# Nanobody design against 6-carboxy-5,6,7,8-tetrahydropterin synthase

Target, bacterial 6-carboxy-5,6,7,8-tetrahydropterin synthase: MFYVTKEFTFDAAHKLLSYHGKCENLHGHTYKLRVTVYGKPDDEGMVIDFIELKKMVKNNVLNKLDHSYINEFIEQPSAENISKWIYDRLKPVIDNDRRELHEITLWETPTSFVCYKGENK

Starting nanobody (VHH): EVQLVESGGRLVRTGGSLRLSCAASGFTSNRIFVGWFRQAPGKEREVVAAIFTNSDFTWHADFVKGRFTISRDNAKNTVYLQMNSLKPEDTAVYYCAAKDMRSRSSGFAYWGQGTQVTVSS

This is the structural model for those sequences.
């Protein structure tokens, strides 16, 4: 069994809604996204083709997130909520009998990140 | 060095139109997040509109939607704010501000000196 990973970046804008009510600063961030897949190699020796993983992430995640206003589809766009949103969109397209989505790591800044492995794992 | 220079602010009557320009120089990247801000006397500075210079994404504050439009001309390294249906409450100093998306900083690092817009009854 192998852990296979690929990293991505995207730029997006958001507002974090404060419980104080004085919350509406617009921020632009460069996020870093790490996608980790766990599984058995196929007959060609791959858990997942890196080209196909790139297409899955682009089509299901980055086309929505890159250069967007995240609040339009995630009400409170904390790094935790964004990472869960990414995970939930990728899990159905990555998982099969041989492999599963293992972990999403999302950096909001170069030194601040969140890891999400799904609700029950 | 990075410089932002606003122009186009002047006195106009209620219902009138203006276009503000923000000329940018000294950036070494086309991945720039640019915002228009305004500050009326005795009030806090507030974001009006924002744009990524490398995409079609734009954002406008609710209080200007339908009246103001942000746009860009990358050949001239200039971001515009078209202001229509102007009201006395739009009277403020208008600033452009920018963040290089390669920067680790969370906020807008570069600011122009501002241009005065005055809307008379």
């Amino acid at each position: 069994m192998f852990y296979v990973t690929k990293e991505f970046t995207f730029d997006a804008a958001h507002k974090l809604l404060s419980y104080h009510g004085k919350c509406e600063n617009l921020h632009g961030h460069t996020y870093k996204l790490r996608v980790t897949v766990y599984g058995k190699p196929d007959d060609e020796g791959m858990v997942i083709d890196f080209i196909e993983l790139k297409k899955m992430v682009k089509n299901n995640v980055l086309n929505k997130l890159d250069h967007s206003y995240i609040n339009e589809f995630i009400e409170q766009p904390s790094a935790e909520n964004i990472s869960k949103w990414i995970y939930d969109r990728l899990k159905p397209v990555i998982d099969n009998d041989r492999r599963e989505l293992h972990e999403i790591t999302l950096w909001e800044t170069p030194t601040s990140f969140v890891c999400y492995k799904g609700e029950n794992k | 060095e990075v410089q932002l220079v606003e122009s186009g602010g002047r006195l106009v009557r209620t219902g009138g139109s203006l276009r503000l320009s923000c000329a940018a120089s000294g950036f070494t990247s086309n991945r720039i997040f640019v915002g228009w801000f305004r500050q009326a006397p005795g009030k806090e500075r507030e974001v009006v509109a924002a744009i990524f210079t490398n995409s079609d994404f734009t954002w406008h504050a609710d209080f200007v939607k339908g009246r103001f439009t942000i746009s860009r001309d990358n050949a001239k390294n200039t971001v515009y704010l078209q202001m229509n249906s102007l009201k006395p409450e739009d009277t403020a100093v208008y600033y452009c501000a920018a963040k290089d998306m390669r920067s680790r900083s969370s906020g807008f690092a570069y600011w122009g000196q501002g241009t005065q817009v005055t809307v008379s009854s």

The site lay mainly on target strands spanning Asp11 to Lys15 and Leu26 to Thr30, with loops around His67 and Pro110. The starting binder covered it with aromatic side chains: Phe33 in CDR1, and Phe52, Phe57 and Trp59 in CDR2. Its Arg31 formed a salt bridge with target Asp11, while its CDR3 lay against target Gly28 to Thr30 and reached Pro110.

All structures and binding outcomes here were predicted from models of the complex, and none was measured. Residues are numbered sequentially along each chain, without an antibody numbering scheme.

## 1. Phe52 to Asn

Mutating binder Phe52 to Asn ranked far lower than the starting design, the first incumbent. The CDR2 phenyl ring had rested against target Asp11, Ala12, Ala13 and His67, and the variant could not be placed reliably on the target. Asparagine is smaller and polar, so it probably could not replace the nonpolar surface that bridged this strand and loop.

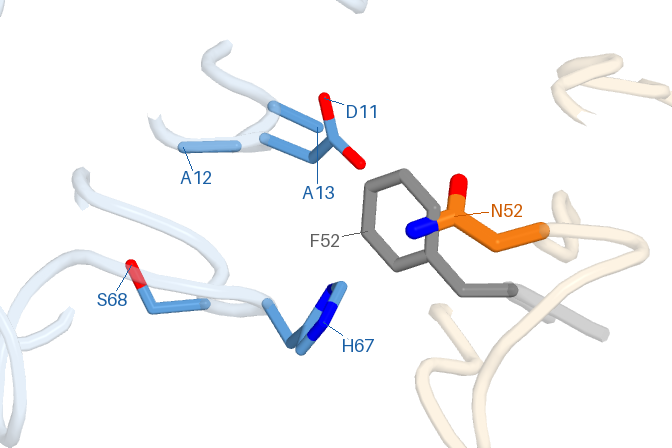
Binder Phe52 to Asn, with the old side chain in gray, the new one in orange, and target Asp11, Ala12, Ala13, His67 and Ser68 in blue. Throughout, dashed lines are the polar contacts of just the one model drawn; the discussion ignores those that don't recur across predictions.

## 2. Phe52 to Val and Phe57 to Met

With binder Phe52 changed to Val and Phe57 to Met, predicted binding was much weaker. Phe57 had covered target His67, Ser68 and Tyr69, next to the patch under Phe52. No dependable complex emerged. Both replacements were hydrophobic, which suggested that size or shape also mattered in CDR2, although the loss could not be assigned to either mutation.

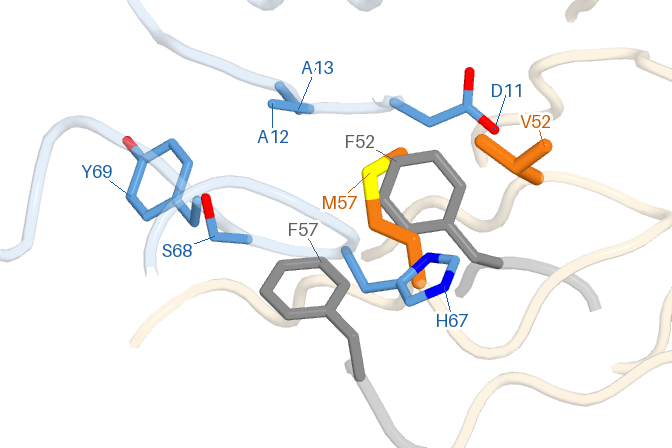
Binder Phe52 to Val and Phe57 to Met, beside target Asp11 to Ala13 and His67 to Tyr69.

## 3. Phe52 to Ser

Binder Phe52 to Ser was expected to reduce affinity sharply. The binding arrangement became uncertain, leaving no new contacts to interpret. Serine's short, polar side chain probably left the target's Ala12, Ala13 and His67 poorly covered, much as asparagine may have done.

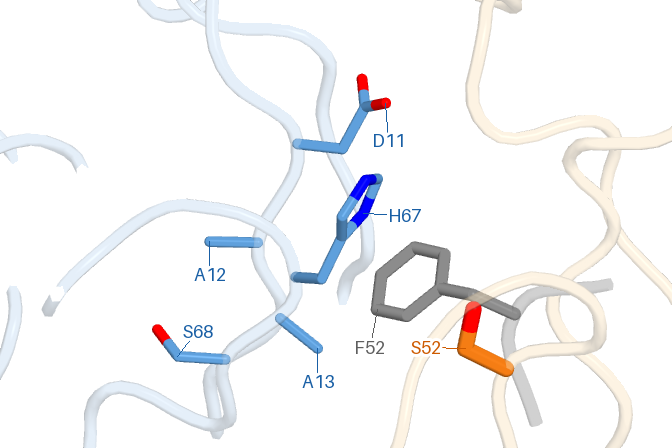
Binder Phe52 to Ser, with target Asp11, Ala12, Ala13, His67 and Ser68.

## 4. Asn54 to Gln

The variant carrying Asn54 to Gln in CDR2 ranked about level with the incumbent and was not kept. Asparagine had lain against target His67 and hydrogen-bonded to it, whereas the longer glutamine only grazed His67 and Asp11. Elsewhere, binder Lys99 gained a hydrogen bond to the backbone of target Gly28. That gain may have offset the loss, or the original bond may have contributed little.

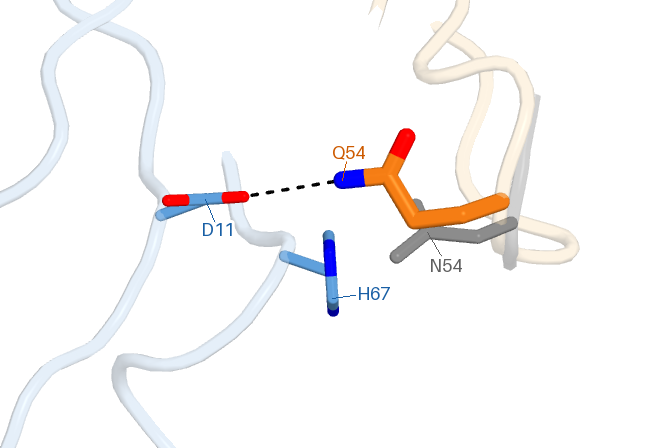
Binder Asn54 to Gln, near target Asp11 and His67.

## 5. Phe33 to Tyr and Phe52 to His

Predicted binding was far weaker when binder Phe33 to Tyr was paired with Phe52 to His. In CDR1, Phe33 had sat against target Ala13, Leu26 and Gly28. The variant had no trustworthy placement. Both mutations kept a ring but added polar atoms, which are costly to bury without a hydrogen-bond partner, so either could have been responsible.

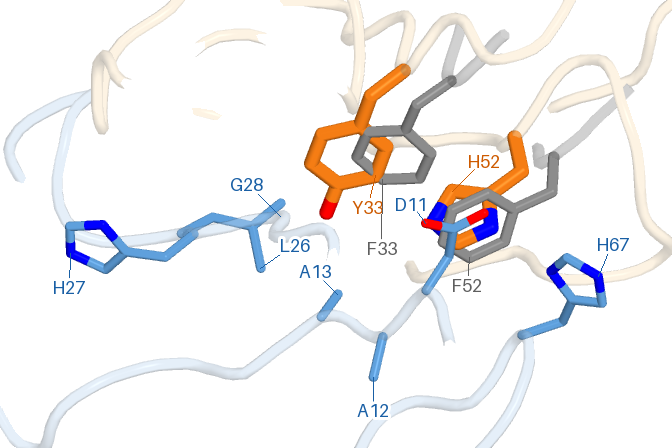
Binder Phe33 to Tyr and Phe52 to His, with target Asp11 to Ala13, Leu26 to Gly28 and His67.

## 6. Ser55 to Tyr, Phe57 to His and Met101 to Lys

Together, the binder mutations Ser55 to Tyr, Phe57 to His and Met101 to Lys ranked much lower. Ser55 and Phe57 had both touched target His67. In CDR3, Met101 had lain along target Asp11, Gly28 and His29, with a backbone hydrogen bond to Thr30. The new complex was too uncertain to read. Crowding at 55, added polarity at 57 and a partly buried charge at 101 were all plausible causes.

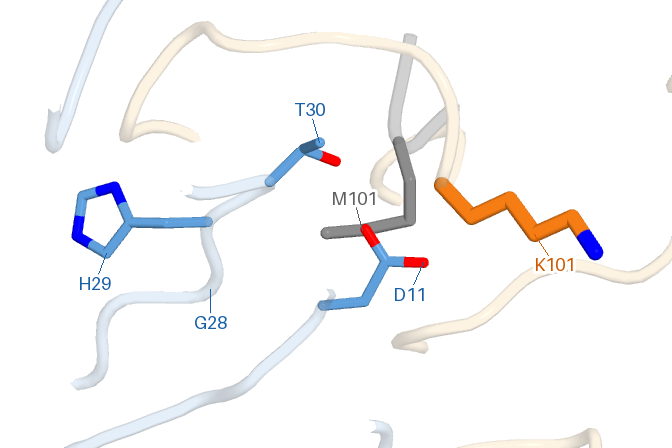
Binder Met101 to Lys, beside target Asp11, Gly28, His29 and Thr30.

## 7. Phe33 to Tyr, Asn54 to Glu and Ser55 to Phe

A large reduction in affinity was expected from combining binder Phe33 to Tyr, Asn54 to Glu and Ser55 to Phe. These added a hydroxyl to the ring facing target Ala13 and Leu26, and put charge and bulk where small, neutral residues had met target His67. No convincing binding geometry resulted. Glu54 might have been repelled by nearby target Asp11, but its effect was not isolated.

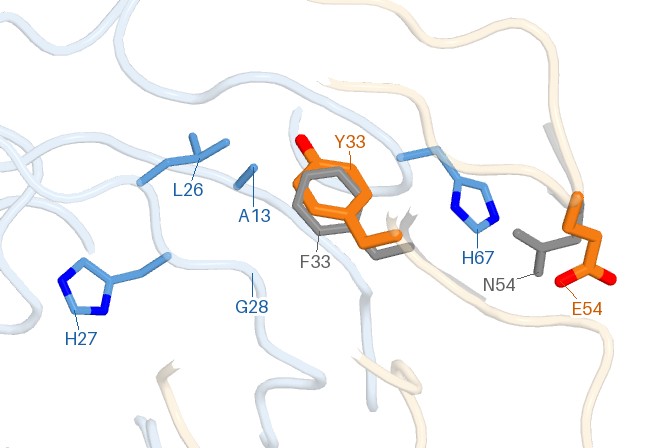
Binder Phe33 to Tyr and Asn54 to Glu, with target Ala13, Leu26, His27, Gly28 and His67.

## 8. Phe52 to Tyr and Lys99 to Ser

Changing binder Phe52 to Tyr and Lys99 to Ser gave a variant that ranked far below the incumbent. Its position on the target was unresolved. The patch around target Ala12 and Ala13 may have had no room for tyrosine's hydroxyl. Alternatively, shortening Lys99 in CDR3 may have removed useful contact with target Gly28.

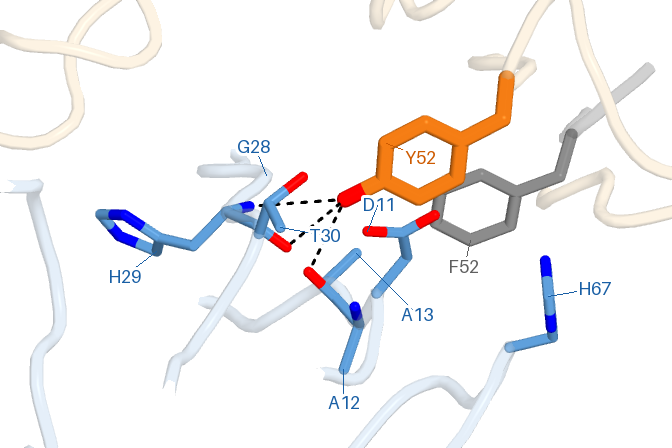
Binder Phe52 to Tyr, among target Asp11 to Ala13, Gly28 to Thr30 and His67.

## 9. Phe52 to Trp, Ser55 to Asp and Met101 to Ile

Binder Phe52 to Trp, Ser55 to Asp and Met101 to Ile made predicted binding much weaker, so the starting design remained the incumbent. The mutations introduced a larger ring by target Ala12, an acid by His67 and a branched side chain where flexible methionine had followed Gly28 and His29. Poor steric fit was a possible explanation, but there was no reliable structure to check it against.

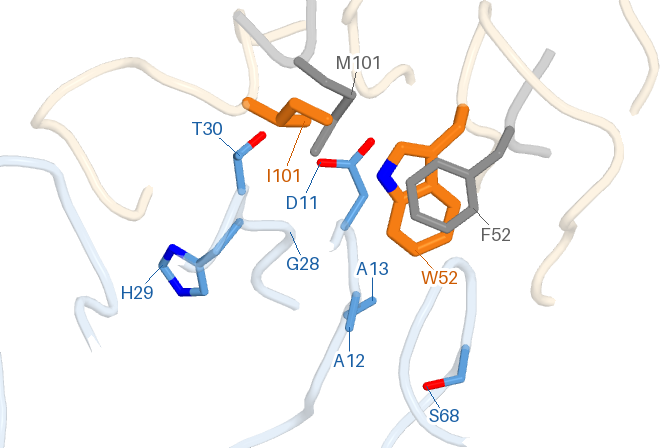
Binder Phe52 to Trp and Met101 to Ile, with target Asp11 to Ala13, Gly28 to Thr30 and Ser68.

## 10. Arg104 to Ser

Mutating binder Arg104 to Ser ranked higher, and this variant became the incumbent. Serine kept the contact that this CDR3 position made with target Pro110, suggesting that a long, charged side chain was unnecessary there. Binder Lys99 also traded its packing against target Gly28 for a hydrogen bond to that residue's backbone. The same bond had appeared in variant 4 without a net benefit, so the contacts did not fully explain the gain.

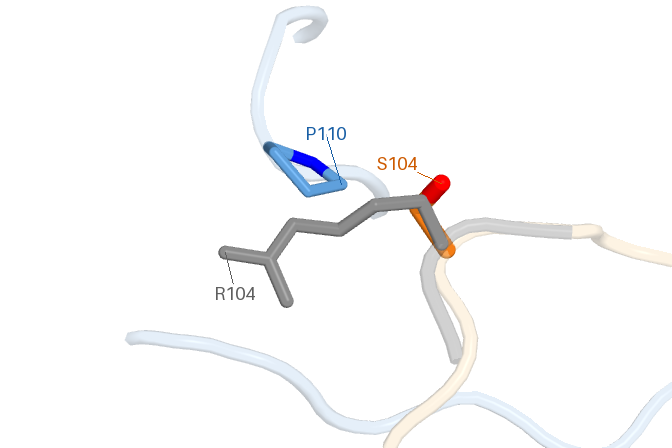
Binder Arg104 to Ser, next to target Pro110.

## 11. Arg31 to His

Predicted binding was essentially unchanged by Arg31 to His in CDR1, and the incumbent stayed. The salt bridge with target Asp11 gave way to a hydrogen bond and close packing with the same residue. A full positive charge therefore seemed dispensable when a polar partner for Asp11 remained.

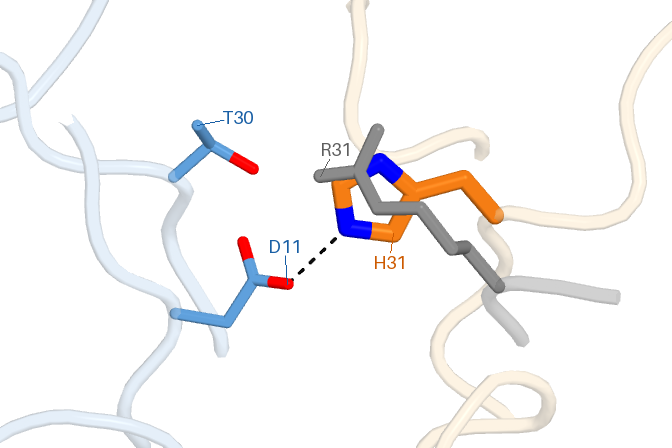
Binder Arg31 to His, with target Asp11 and Thr30.

## 12. Phe33 to Arg

Binder Phe33 to Arg was expected to reduce affinity greatly. The ring had covered target Ala13, Leu26 and Gly28, and without it no credible binding mode was found. Those target residues offer no charge to balance arginine, so this single mutation pointed to a preference for a nonpolar side chain at 33.

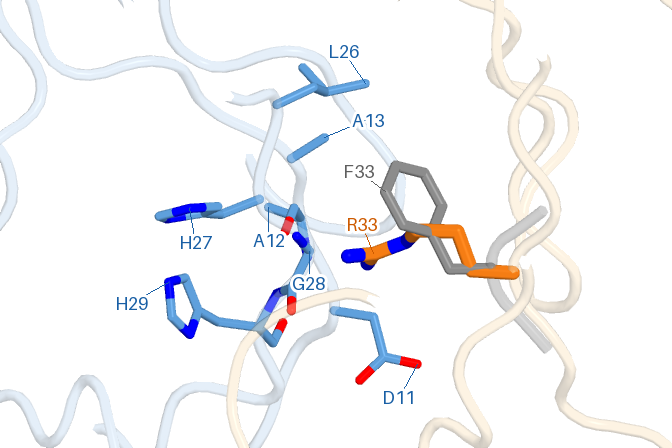
Binder Phe33 to Arg, laid onto the earlier design's pose, with target Asp11 to Ala13 and Leu26 to His29.

## 13. Phe52 to Met and Ser106 to Glu

With binder Phe52 changed to Met and Ser106 to Glu, predicted binding was stronger, and both mutations were carried forward. Met52 still lay against target Asp11 and Ala12, though no longer against Ala13 or His67. In CDR3, Ser106 had only brushed target His27 to His29, whereas Glu106 made a backbone hydrogen bond with His27, despite sitting near the like charge of target Glu108.

Binder Phe33 gained contact with target His27, and binder Asn54 and Lys99 gained hydrogen bonds to target Asp11 and His29, respectively. Meanwhile, binder Arg31 and Met101 lost their hydrogen bonds to target Thr30, and binder Ser104 left target Pro110. Long, flexible and nonpolar, methionine may have fitted where shorter, more polar or bulkier replacements had not. Neither mutation was tested alone, however.

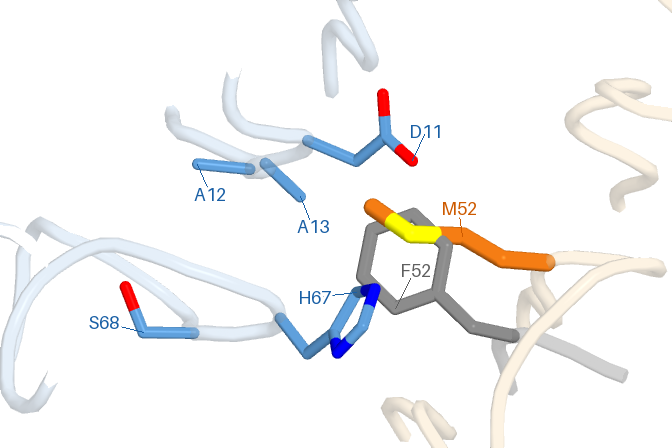
Binder Phe52 to Met, beside target Asp11, Ala12, Ala13, His67 and Ser68.

## 14. Phe108 to Ile

The variant carrying binder Phe108 to Ile ranked far lower and was dropped. Both side chains made only glancing contact with target Leu26, so the interface contacts did not account for the result. The aromatic ring may instead have supported the shape of CDR3.

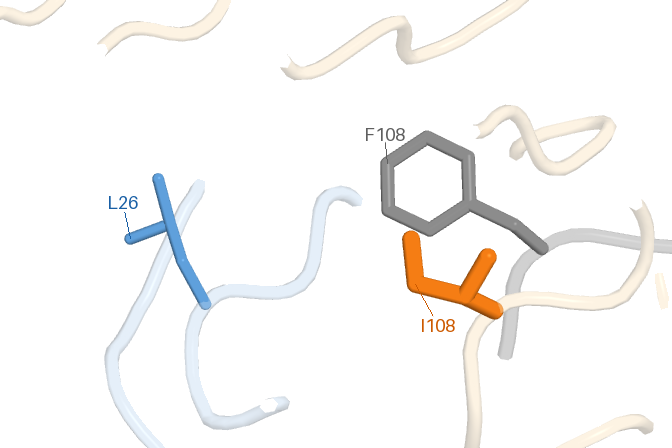
Binder Phe108 to Ile, near target Leu26.

## 15. Arg31 to His, Ser55 to Gly and Phe108 to Trp

Combining binder Arg31 to His, Ser55 to Gly and Phe108 to Trp was expected to enhance affinity, and all three were kept. His31 replaced the salt bridge with hydrogen bonds to target Asp11 and Thr30. Gly55 made less contact with target His67 than serine had. Trp108 hydrogen-bonded to the backbone of target Leu26, which a phenyl ring, lacking the indole NH, could not do.

Binder Met52 also reached target His67, Asn54 gained a backbone hydrogen bond with that histidine, and Met101 settled against target Thr30. Glycine may have let CDR2 sit closer. Arg31 to His had been neutral in an earlier background, hinting that the other mutations mattered, but their contributions could not be separated.

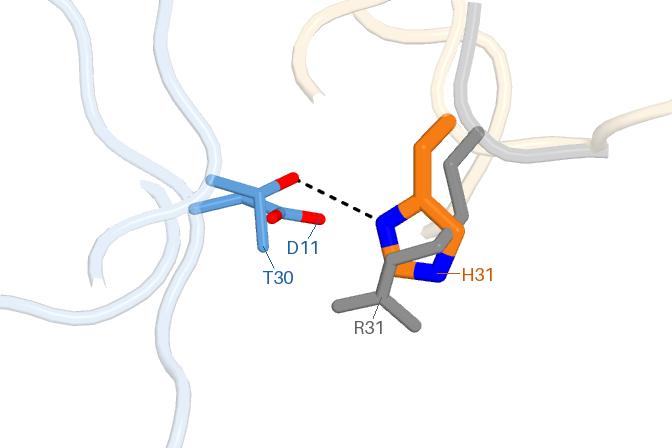
Binder Arg31 to His, beside target Asp11 and Thr30.

## The final design

Variant 15 was the best overall and ranked far higher than the start. It carried Arg31 to His, Phe52 to Met, Ser55 to Gly, Arg104 to Ser, Ser106 to Glu and Phe108 to Trp.

Final nanobody: EVQLVESGGRLVRTGGSLRLSCAASGFTSNHIFVGWFRQAPGKEREVVAAIMTNGDFTWHADFVKGRFTISRDNAKNTVYLQMNSLKPEDTAVYYCAAKDMRSSSEGWAYWGQGTQVTVSS

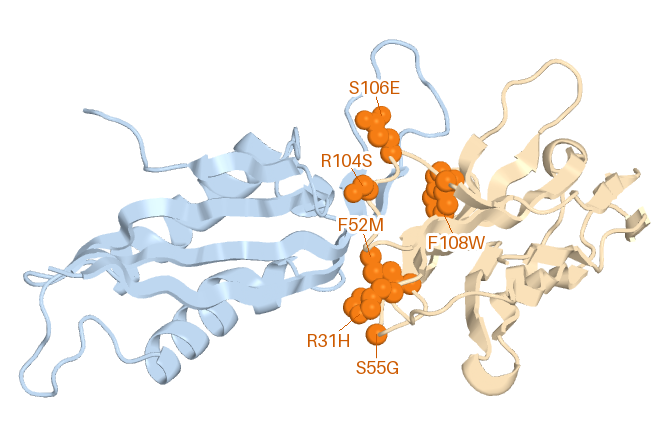
The whole final complex, with the target in pale blue, the binder in pale orange and side chains that differ from the start as orange spheres.

## What this target wants from a binder

The predictions favored nonpolar cover over target Ala12, Ala13, Leu26, Gly28 and the His67 to Tyr69 loop. Binder Phe33 and either Phe or Met at 52 had the clearest support. Phe57 and Met101 also contributed but were changed only in combinations, while Trp59 and framework Val47, both against target Leu26, were never varied.

Around this core, the favored designs offered hydrogen-bond partners: binder Arg or His at 31 for target Asp11, Asn54 for target Asp11 and His67, Lys99 for target Gly28 and His29, and a backbone bond between binder Glu106 and target His27. They had small residues at binder positions 55 and 104 and an aromatic one at 108, where Trp could also bond to the target backbone.

The predictions argued most directly against small polar residues at binder position 52, arginine at 33 and isoleucine at 108. Polar or larger rings at 33 and 52, and bulky residues at 55, also warranted caution, although they appeared only alongside other mutations.